# Side-chain changes in a nanobody against a LuxR-type domain

The target was an HTH luxR-type domain-containing protein from Actinomycetes, possibly a single domain of a longer chain.

Target sequence: MASEIREHQVLRAVEFGLAGLLHRRDAGFEQIARAVVAAASGRAELPGAVTRRLLDQLRAVQRDVLGPRGLTVSGFTERELEVLRLLADGLDTAEVALKLNYSQRTVKNIIYGVMTRFGLRNRTHAVAYAIRGGAL

Starting nanobody sequence: QVQLVESGGGLVQAGGSLRLSCTASGRTFSLLSMAWFRQAPGKEREFLATVTWSTGRTYYMDSVKGRFTISRDKGKNTVYLQMDSLKPEDTAVYYCTARDRFNLDVRYWGQGTQVTVSS

Structure prediction before any mutation:
């Protein structure tokens, strides 16, 4: 069954597809990257064959990299995204815990996990990092 | 650096309604969100609802969802709490708060306004 696709989800899929091609040193990476740049600048439409290859690479990245690690295409787990969205909307740790029905310790552990994994100094930095990366 | 002034508290009978207002002044360009808390006698402060300043997105605790509505007027730097179907257990001091987008460790508090719901 076909599902609705949001524009930012498409952009993330393209990003992961290109990363998959680069990671596997695919011979078509440069050609596909040029097609994506041309499409993004309005100079050309993205060909169906390029779209299919990017989707295939997204499926491979999801299967081989993201799925085993519990990660979404944003690079964050769903629990991490839930917490980060609420922090970005101005809830503090206790309020996030109450809203999501977690303990405060669980919320703190999630935040510290994000900060440790990405080398971030504090939760303000973690939220800014997630916004800059398009996850929020 | 942000000052908050609440108003609109008072005495109301059970089943009634009140609308609280809170006006922010000072360094308001950095507002991330505004929220309402309450504290009943002998109890800890309770978070009720928040509104994200830029988007107007709202979050409610289950205890007040459906009865209370938070909203904001950016032009007046004011947040409102519309409280409907009030019950005696809603009796408390209600506090307006604000969060700064540049430092998530900081929350500003108003002085509070008393709401009393009688039978």
């Amino acid at each position: 069954m076909a599902s609705e696709i949001r524009e930012h989800q498409v952009l993330r899929a393209v990003e992961f597809g290109l990363a998959g091609l680069l990671h596997r040193r695919d011979a078509g990476f440069e050609q596909i990257a040029r097609a994506v740049v041309a499409a993004a600048s309005g100079r050309a439409e993205l060909p169906g064959a390029v779209t299919r290859r990017l989707l295939d690479q997204l499926r491979a990245v999801q299967r081989d990299v993201l799925g085993p690690r519990g990660l979404t295409v944003s690079g964050f787990t769903e629990r991490e995204l839930e917490v980060l969205r609420l922090l970005a909307d101005g809830l503090d740790t206790a309020e996030v815990a109450l809203k999501l029905n977690y303990s405060q310790r669980t919320v703190k552990n999630i935040i510290y996990g994000v900060m440790t994994r990405f080398g971030l100094r504090n939760r303000t930095h973690a939220v800014a990092y997630a916004i800059r990366g398009g996850a929020l | 650096q942000v000052q908050l002034v609440e108003s609109g508290g008072g005495l109301v009978q059970a089943g009634g309604s009140l609308r609280l207002s809170c006006t922010a002044s000072g360094r308001t360009f950095s507002l991330l969100s505004m929220a309402w808390f309450r504290q009943a006698p002998g109890k800890e402060r309770e978070f009720l609802a928040t509104v994200t300043w830029s988007t107007g997105r709202t979050y409610y605790m289950d205890s007040v969802k459906g009865r209370f509505t938070i909203s904001r007027d950016k032009g007046k730097n004011t947040v409102y709490l519309q409280m409907d179907s009030l019950k005696p257990e809603d009796t408390a001091v209600y506090y307006c708060t604000a969060r700064d987008r540049f430092n998530l460790d900081v929350r500003y508090w108003g002085q509070g306004t008393q709401v009393t719901v009688s039978s």

The site comprised the target's helical residues R85 to D89, the loop G90 to D92, and further helical residues E95, L98, K99, R123, T124 and V127. Numbering ran sequentially along each chain, without an antibody numbering scheme. All structures and binding effects described here were computed, not measured. Each variant was compared with the parent sequence, meaning the best design up to that point, and every change was made in the nanobody.

## 1. T52I and L104V

T52 in CDR2 lay against target D89 and hydrogen-bonded to it, including to its backbone. L104 in CDR3 rested on target R123, T124 and V127, with hydrogen bonds from its own backbone to R123 and T124.

The variant was expected to be a much weaker binder and was not kept. It could not be placed reliably on the target, leaving its contacts unknown. Isoleucine lacks threonine's hydroxyl and valine is shorter than leucine, so either change could have been responsible.

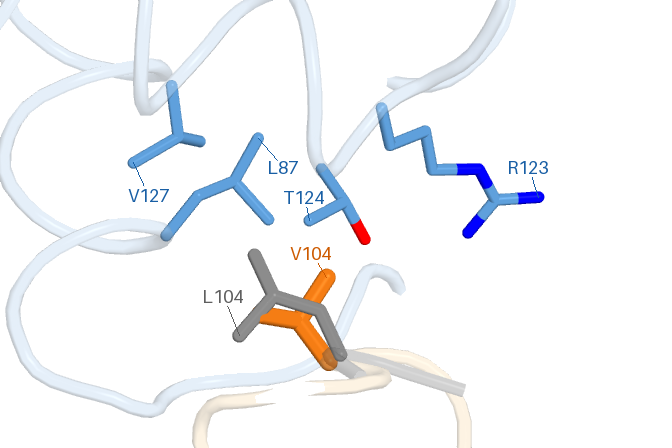
L104V is shown near target L87, R123, T124 and V127, with the old side chain gray, the new one orange and target residues blue. Each close-up shows one of several predicted models, with close polar atoms joined by dashes; the description keeps to bonds found in a majority of the models.

## 2. Y59W and L104K

Y59 in CDR2 covered target L86, D89 and L91 and hydrogen-bonded to D89. L104 occupied the patch formed by target R123, T124 and V127.

Together the changes were predicted to be strongly deleterious, and the parent sequence stayed. No trustworthy binding mode emerged. Tryptophan may have been too bulky, or lysine may have been repelled by target R123.

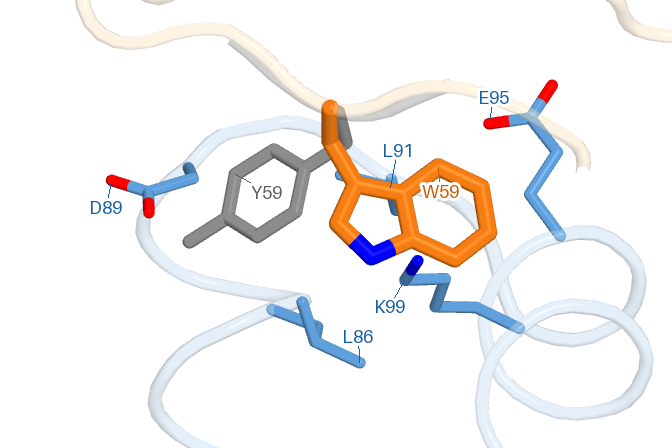
Y59W is shown with target L86, D89, L91, E95 and K99, with the variant overlaid on the earlier design's pose.

## 3. S33A

S33 in CDR1 only grazed target D89 and G90.

The modelled interface improved, and S33A entered the parent sequence. A33 remained just as peripheral, while nanobody R99 exchanged simple contact with target D92 for a salt bridge. The serine hydroxyl had no evident partner on the target and may have been costly to shield from water, although the local contacts did not explain the gain.

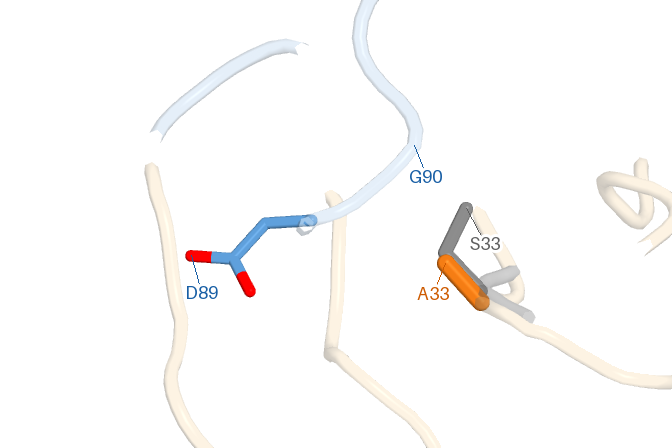
S33A is shown beside target D89 and G90.

## 4. Y59T and R99K

Y59 still lay across target L86, D89 and L91. In CDR3, R99 touched target G90, hydrogen-bonded to its backbone and formed a salt bridge with D92.

This pair was predicted to boost binding, and both changes were carried forward. T59 retained a hydrogen bond to D89 but gave up the ring's broad contact. Nanobody K99 kept the G90 contact and the D92 salt bridge, lost the backbone hydrogen bond and sat near the like-charged target R123.

Framework residues F37 and F47 gained contact with target E95 and L91, respectively, and T50 gained a hydrogen bond to the D89 backbone. Meanwhile, nanobody L32 left G90, T52 lost a hydrogen bond to D89, and R107 lost its salt bridge to E95. The smaller side chains may have let the nanobody settle differently, but neither could be credited alone.

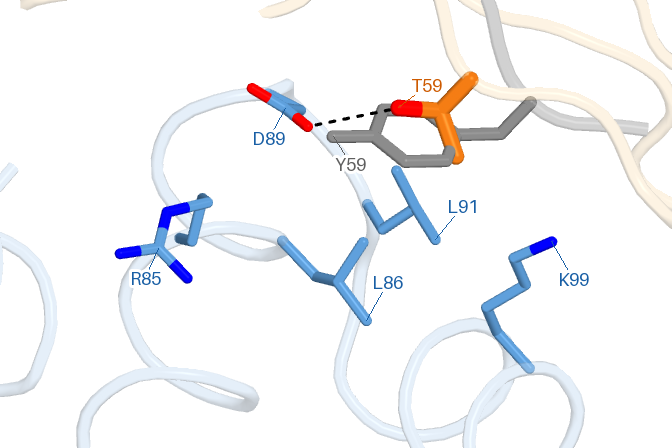
Y59T is shown with target R85, L86, D89, L91 and K99.

## 5. T59K and D105T

T59 hydrogen-bonded to target D89, and D105 in CDR3 formed a salt bridge with target R123.

The modelled interface deteriorated sharply, so neither change was retained. K59 touched target L86 in place of bonding to D89, and T105 found no lasting partner. Nanobody M61 and D62 also lost their respective contact and salt bridge with target K99. Removing the acid opposite R123 and adding a positive charge near target K99 were both plausible costs.

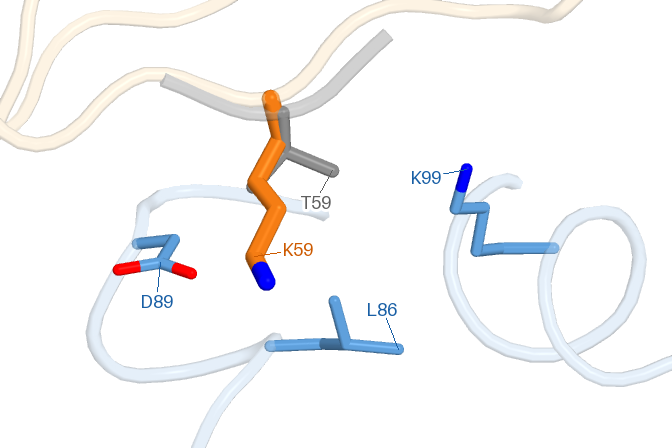
T59K is shown with target L86, D89 and K99.

## 6. T50Q and R107N

T50 in CDR2 touched target D89 and L91 and hydrogen-bonded to the D89 backbone. R107 in CDR3 hydrogen-bonded to the backbone of target G90 and formed a salt bridge with D92.

The combination was predicted to be very harmful and was dropped. Its position on the target was too uncertain to assign contacts. Glutamine may have crowded the space threonine fitted, while the short, neutral asparagine could not have reproduced arginine's salt bridge.

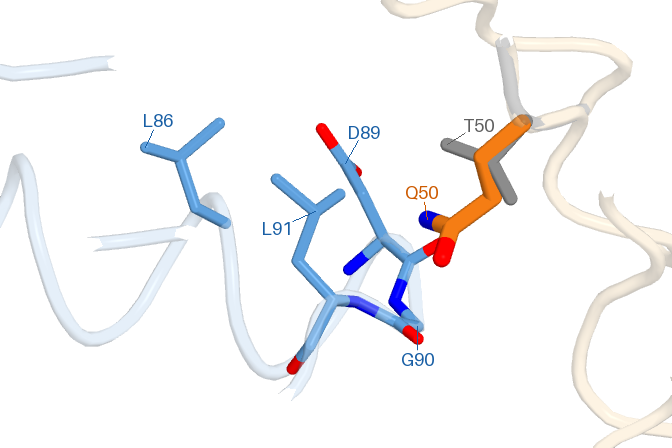
T50Q is shown with target L86, D89, G90 and L91, with the variant overlaid on the earlier design's pose.

## 7. A33Y and R57H

A33 made only marginal contact with target D89 and G90. R57 in CDR2 formed a salt bridge with D89.

Predicted binding diminished greatly, leaving the parent sequence in place. Modelling gave no dependable complex. A tyrosine ring may not have fitted beside the target loop, and histidine, being shorter and mostly uncharged, was probably a poor substitute for arginine.

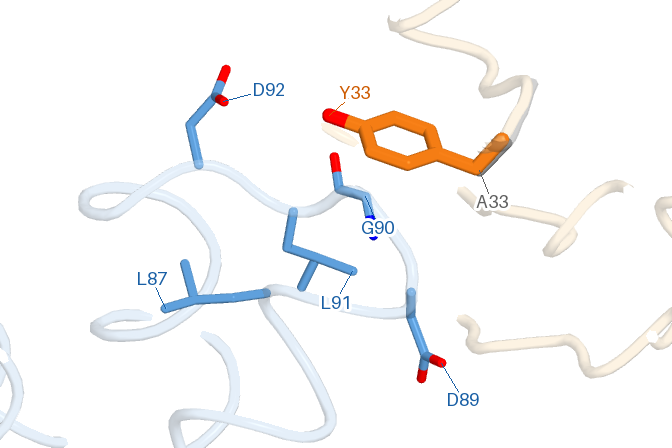
A33Y is shown with target L87, D89, G90, L91 and D92, with the variant overlaid on the earlier design's pose.

## 8. T52N and N103D

In the current parent sequence, T52 rested against target D89 without hydrogen-bonding to it. N103 in CDR3 just brushed target T124.

The variant was expected to be a stronger binder and became the parent sequence. N52 hydrogen-bonded to D89 and to the backbone of target A88, whereas D103 stayed at the margin. A33 gained contact with D89, and T59 traded its D89 hydrogen bond for contact with target K99.

The asparagine amide appeared well suited to the end of this helix, where backbone carbonyls are typically available. However, the negative charge of D103, in the neighborhood of target R123, could also have contributed.

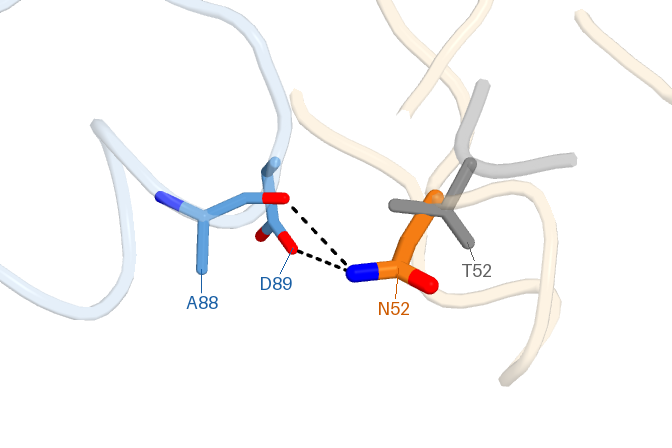
T52N is shown with target A88 and D89.

## 9. D105R

This change reversed the charge of D105, the salt-bridge partner of target R123.

It was predicted to be deleterious and was not adopted. R105 made no persistent contact with the target. Neighboring L104 lost its backbone hydrogen bond to R123, and M61 lost contact with target K99. Nanobody K99 no longer sat near R123, but any relief from that repulsion was apparently insufficient. As threonine had also failed to engage here, the negative charge was probably what mattered.

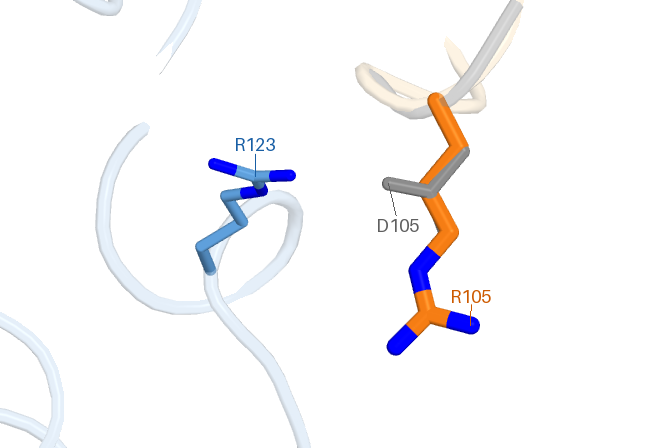
D105R is shown with target R123.

## 10. T50A and T59L

T50 hydrogen-bonded to the backbone of target D89 and touched D89 and L91. T59 leaned on target K99.

A much weaker binder was expected from these changes, and both were discarded. A50 scarcely reached its former partners. L59 contacted D89 and L91 instead of target K99, which M61 also left. Leucine's new contacts may have failed to compensate for the missing threonine interactions, or may themselves have disturbed the fit.

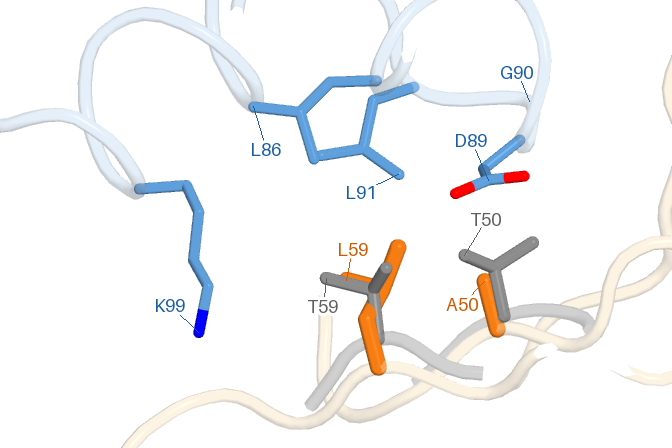
T59L and T50A are shown with target L86, D89, G90, L91 and K99.

## 11. L104Y and D105R

L104 sat on target R123, T124 and V127, with backbone hydrogen bonds to the first two. D105 paired with R123.

The modelled interface deteriorated severely, and the parent sequence was retained. Y104 touched only R123 and lost the backbone hydrogen bonds, while R105 again lacked a stable partner. T59 gained contact with target L86. Because the predicted loss was larger than for D105R alone, tyrosine probably added a cost of its own, perhaps by displacing the CDR3 backbone.

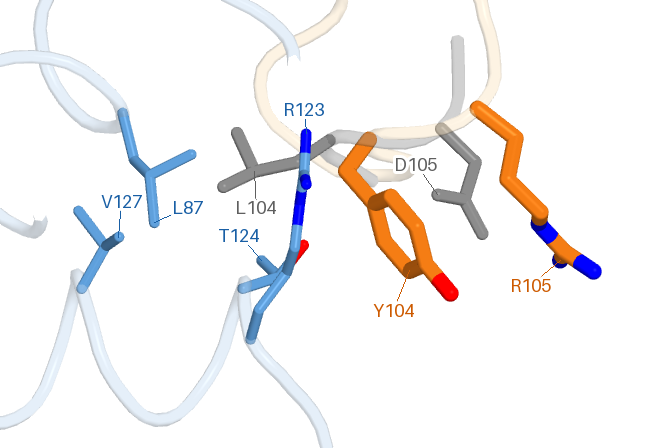
L104Y and D105R are shown with target L87, R123, T124 and V127.

## 12. T50V

T50 contacted target D89 and L91 and hydrogen-bonded to the D89 backbone. Valine has nearly the same shape, with a methyl in place of the hydroxyl.

The change was predicted to be harmful and was not kept. V50 still touched L91 but lost both the contact and the hydrogen bond with D89. Nanobody A33 and R57 lost close contact with target D89 and R85, respectively, although R107 regained a salt bridge to target E95. This comparison suggested that the hydroxyl mattered in addition to the shape.

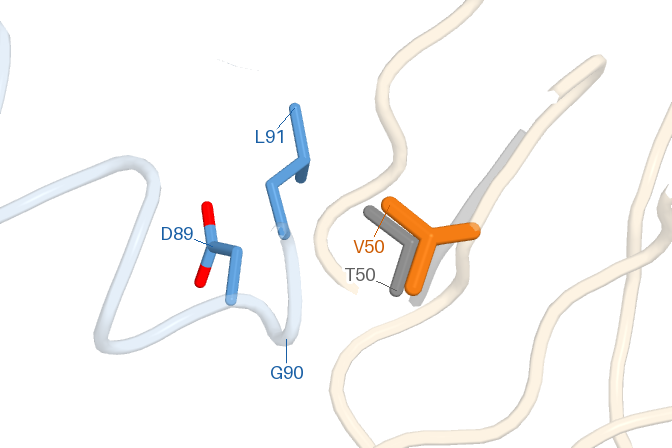
T50V is shown with target D89, G90 and L91.

## 13. T59Y and R101L

T59, which touched target K99, was returned to the original tyrosine. R101 in CDR3 only skimmed target T124.

The pair was predicted to diminish binding substantially and was set aside. Y59 recovered its contacts with target L86 and D89 and its hydrogen bond to D89, while L101 remained peripheral. However, A33 and T50 lost close contact with D89, as did R57 with target R85. The ring may have pushed its neighbors out of their newer arrangement, though an indirect effect of R101L could not be excluded.

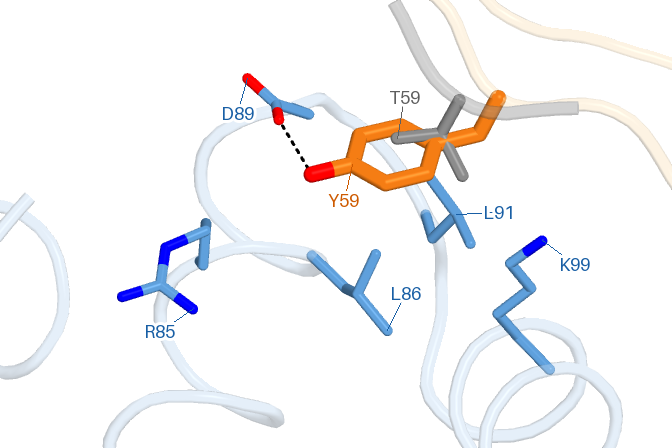
T59Y is shown with target R85, L86, D89, L91 and K99.

## 14. F102K

F102 in CDR3 lay at the edge of the interface, in slight contact with target T124.

The change was predicted to be neutral, and the parent sequence kept F102. K102 was equally marginal. Tolerance of both an aromatic ring and a charged chain suggested that this side chain contributed little to the interface.

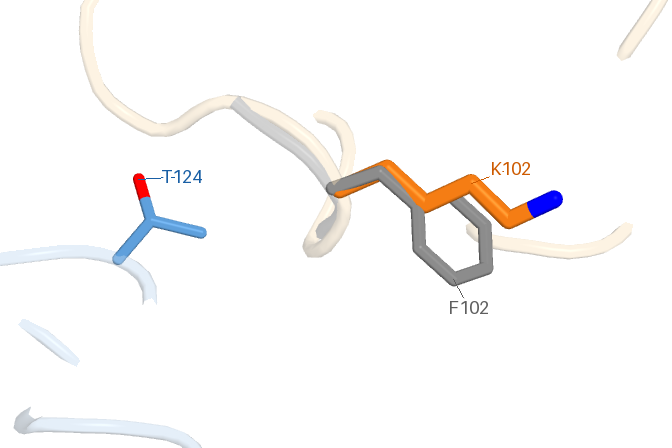
F102K is shown with target T124.

## 15. D103I

D103 in CDR3 made only glancing contact with target T124.

The variant was expected to be a weaker binder and was not adopted. I103 touched T124 just as lightly, so the contacts offered no explanation. Aspartate may have supported the loop's shape or attracted target R123 from a distance.

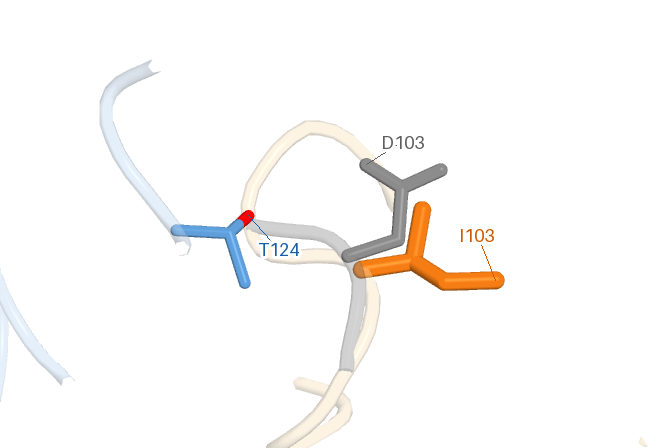
D103I is shown with target T124.

## The best design and what the target wanted

The best design was variant 8, carrying S33A, T52N, Y59T, R99K and N103D. It was modelled with confidence and expected to be a much stronger binder than the starting nanobody.

Final nanobody sequence: QVQLVESGGGLVQAGGSLRLSCTASGRTFSLLAMAWFRQAPGKEREFLATVNWSTGRTTYMDSVKGRFTISRDKGKNTVYLQMDSLKPEDTAVYYCTAKDRFDLDVRYWGQGTQVTVSS

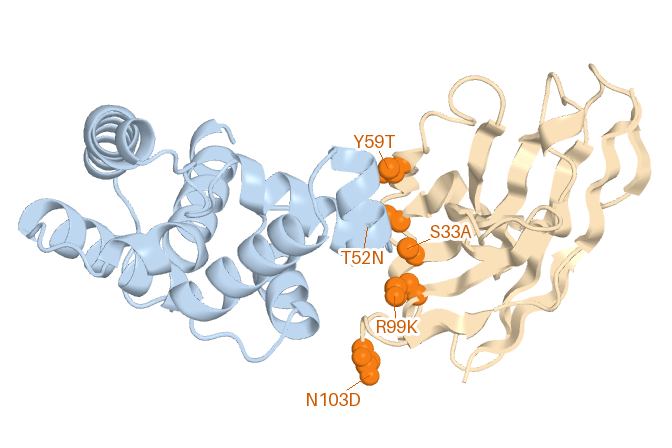
The whole final complex is shown with the target pale blue, the nanobody pale orange and the side chains that differed from the start as orange spheres.

The predictions favored a polar network around target A88 and D89, built from nanobody T50, N52 and the positively charged R57. The hydroxyl at 50 had the most direct support. Small side chains were favored nearby, with alanine at 33 and, less certainly, threonine at 59. Nanobody K99 and R107 supplied positive charge to target D92, while framework F37, F47 and M61 provided nonpolar contact along target L91, E95, L98 and K99.

At the patch formed by target R123, T124 and V127, the predictions favored leucine at nanobody position 104, with its backbone hydrogen bonds intact, and an acid at 105. Aspartate was preferred to isoleucine at 103, while 102 tolerated lysine.

The clearest things to avoid, according to the predictions, were valine at 50, isoleucine at 103 and charge reversal at 105. Larger side chains at 33, 50 and 59, replacement of L104, and removal of R57 or R107 also appeared risky, although that evidence came only from paired changes.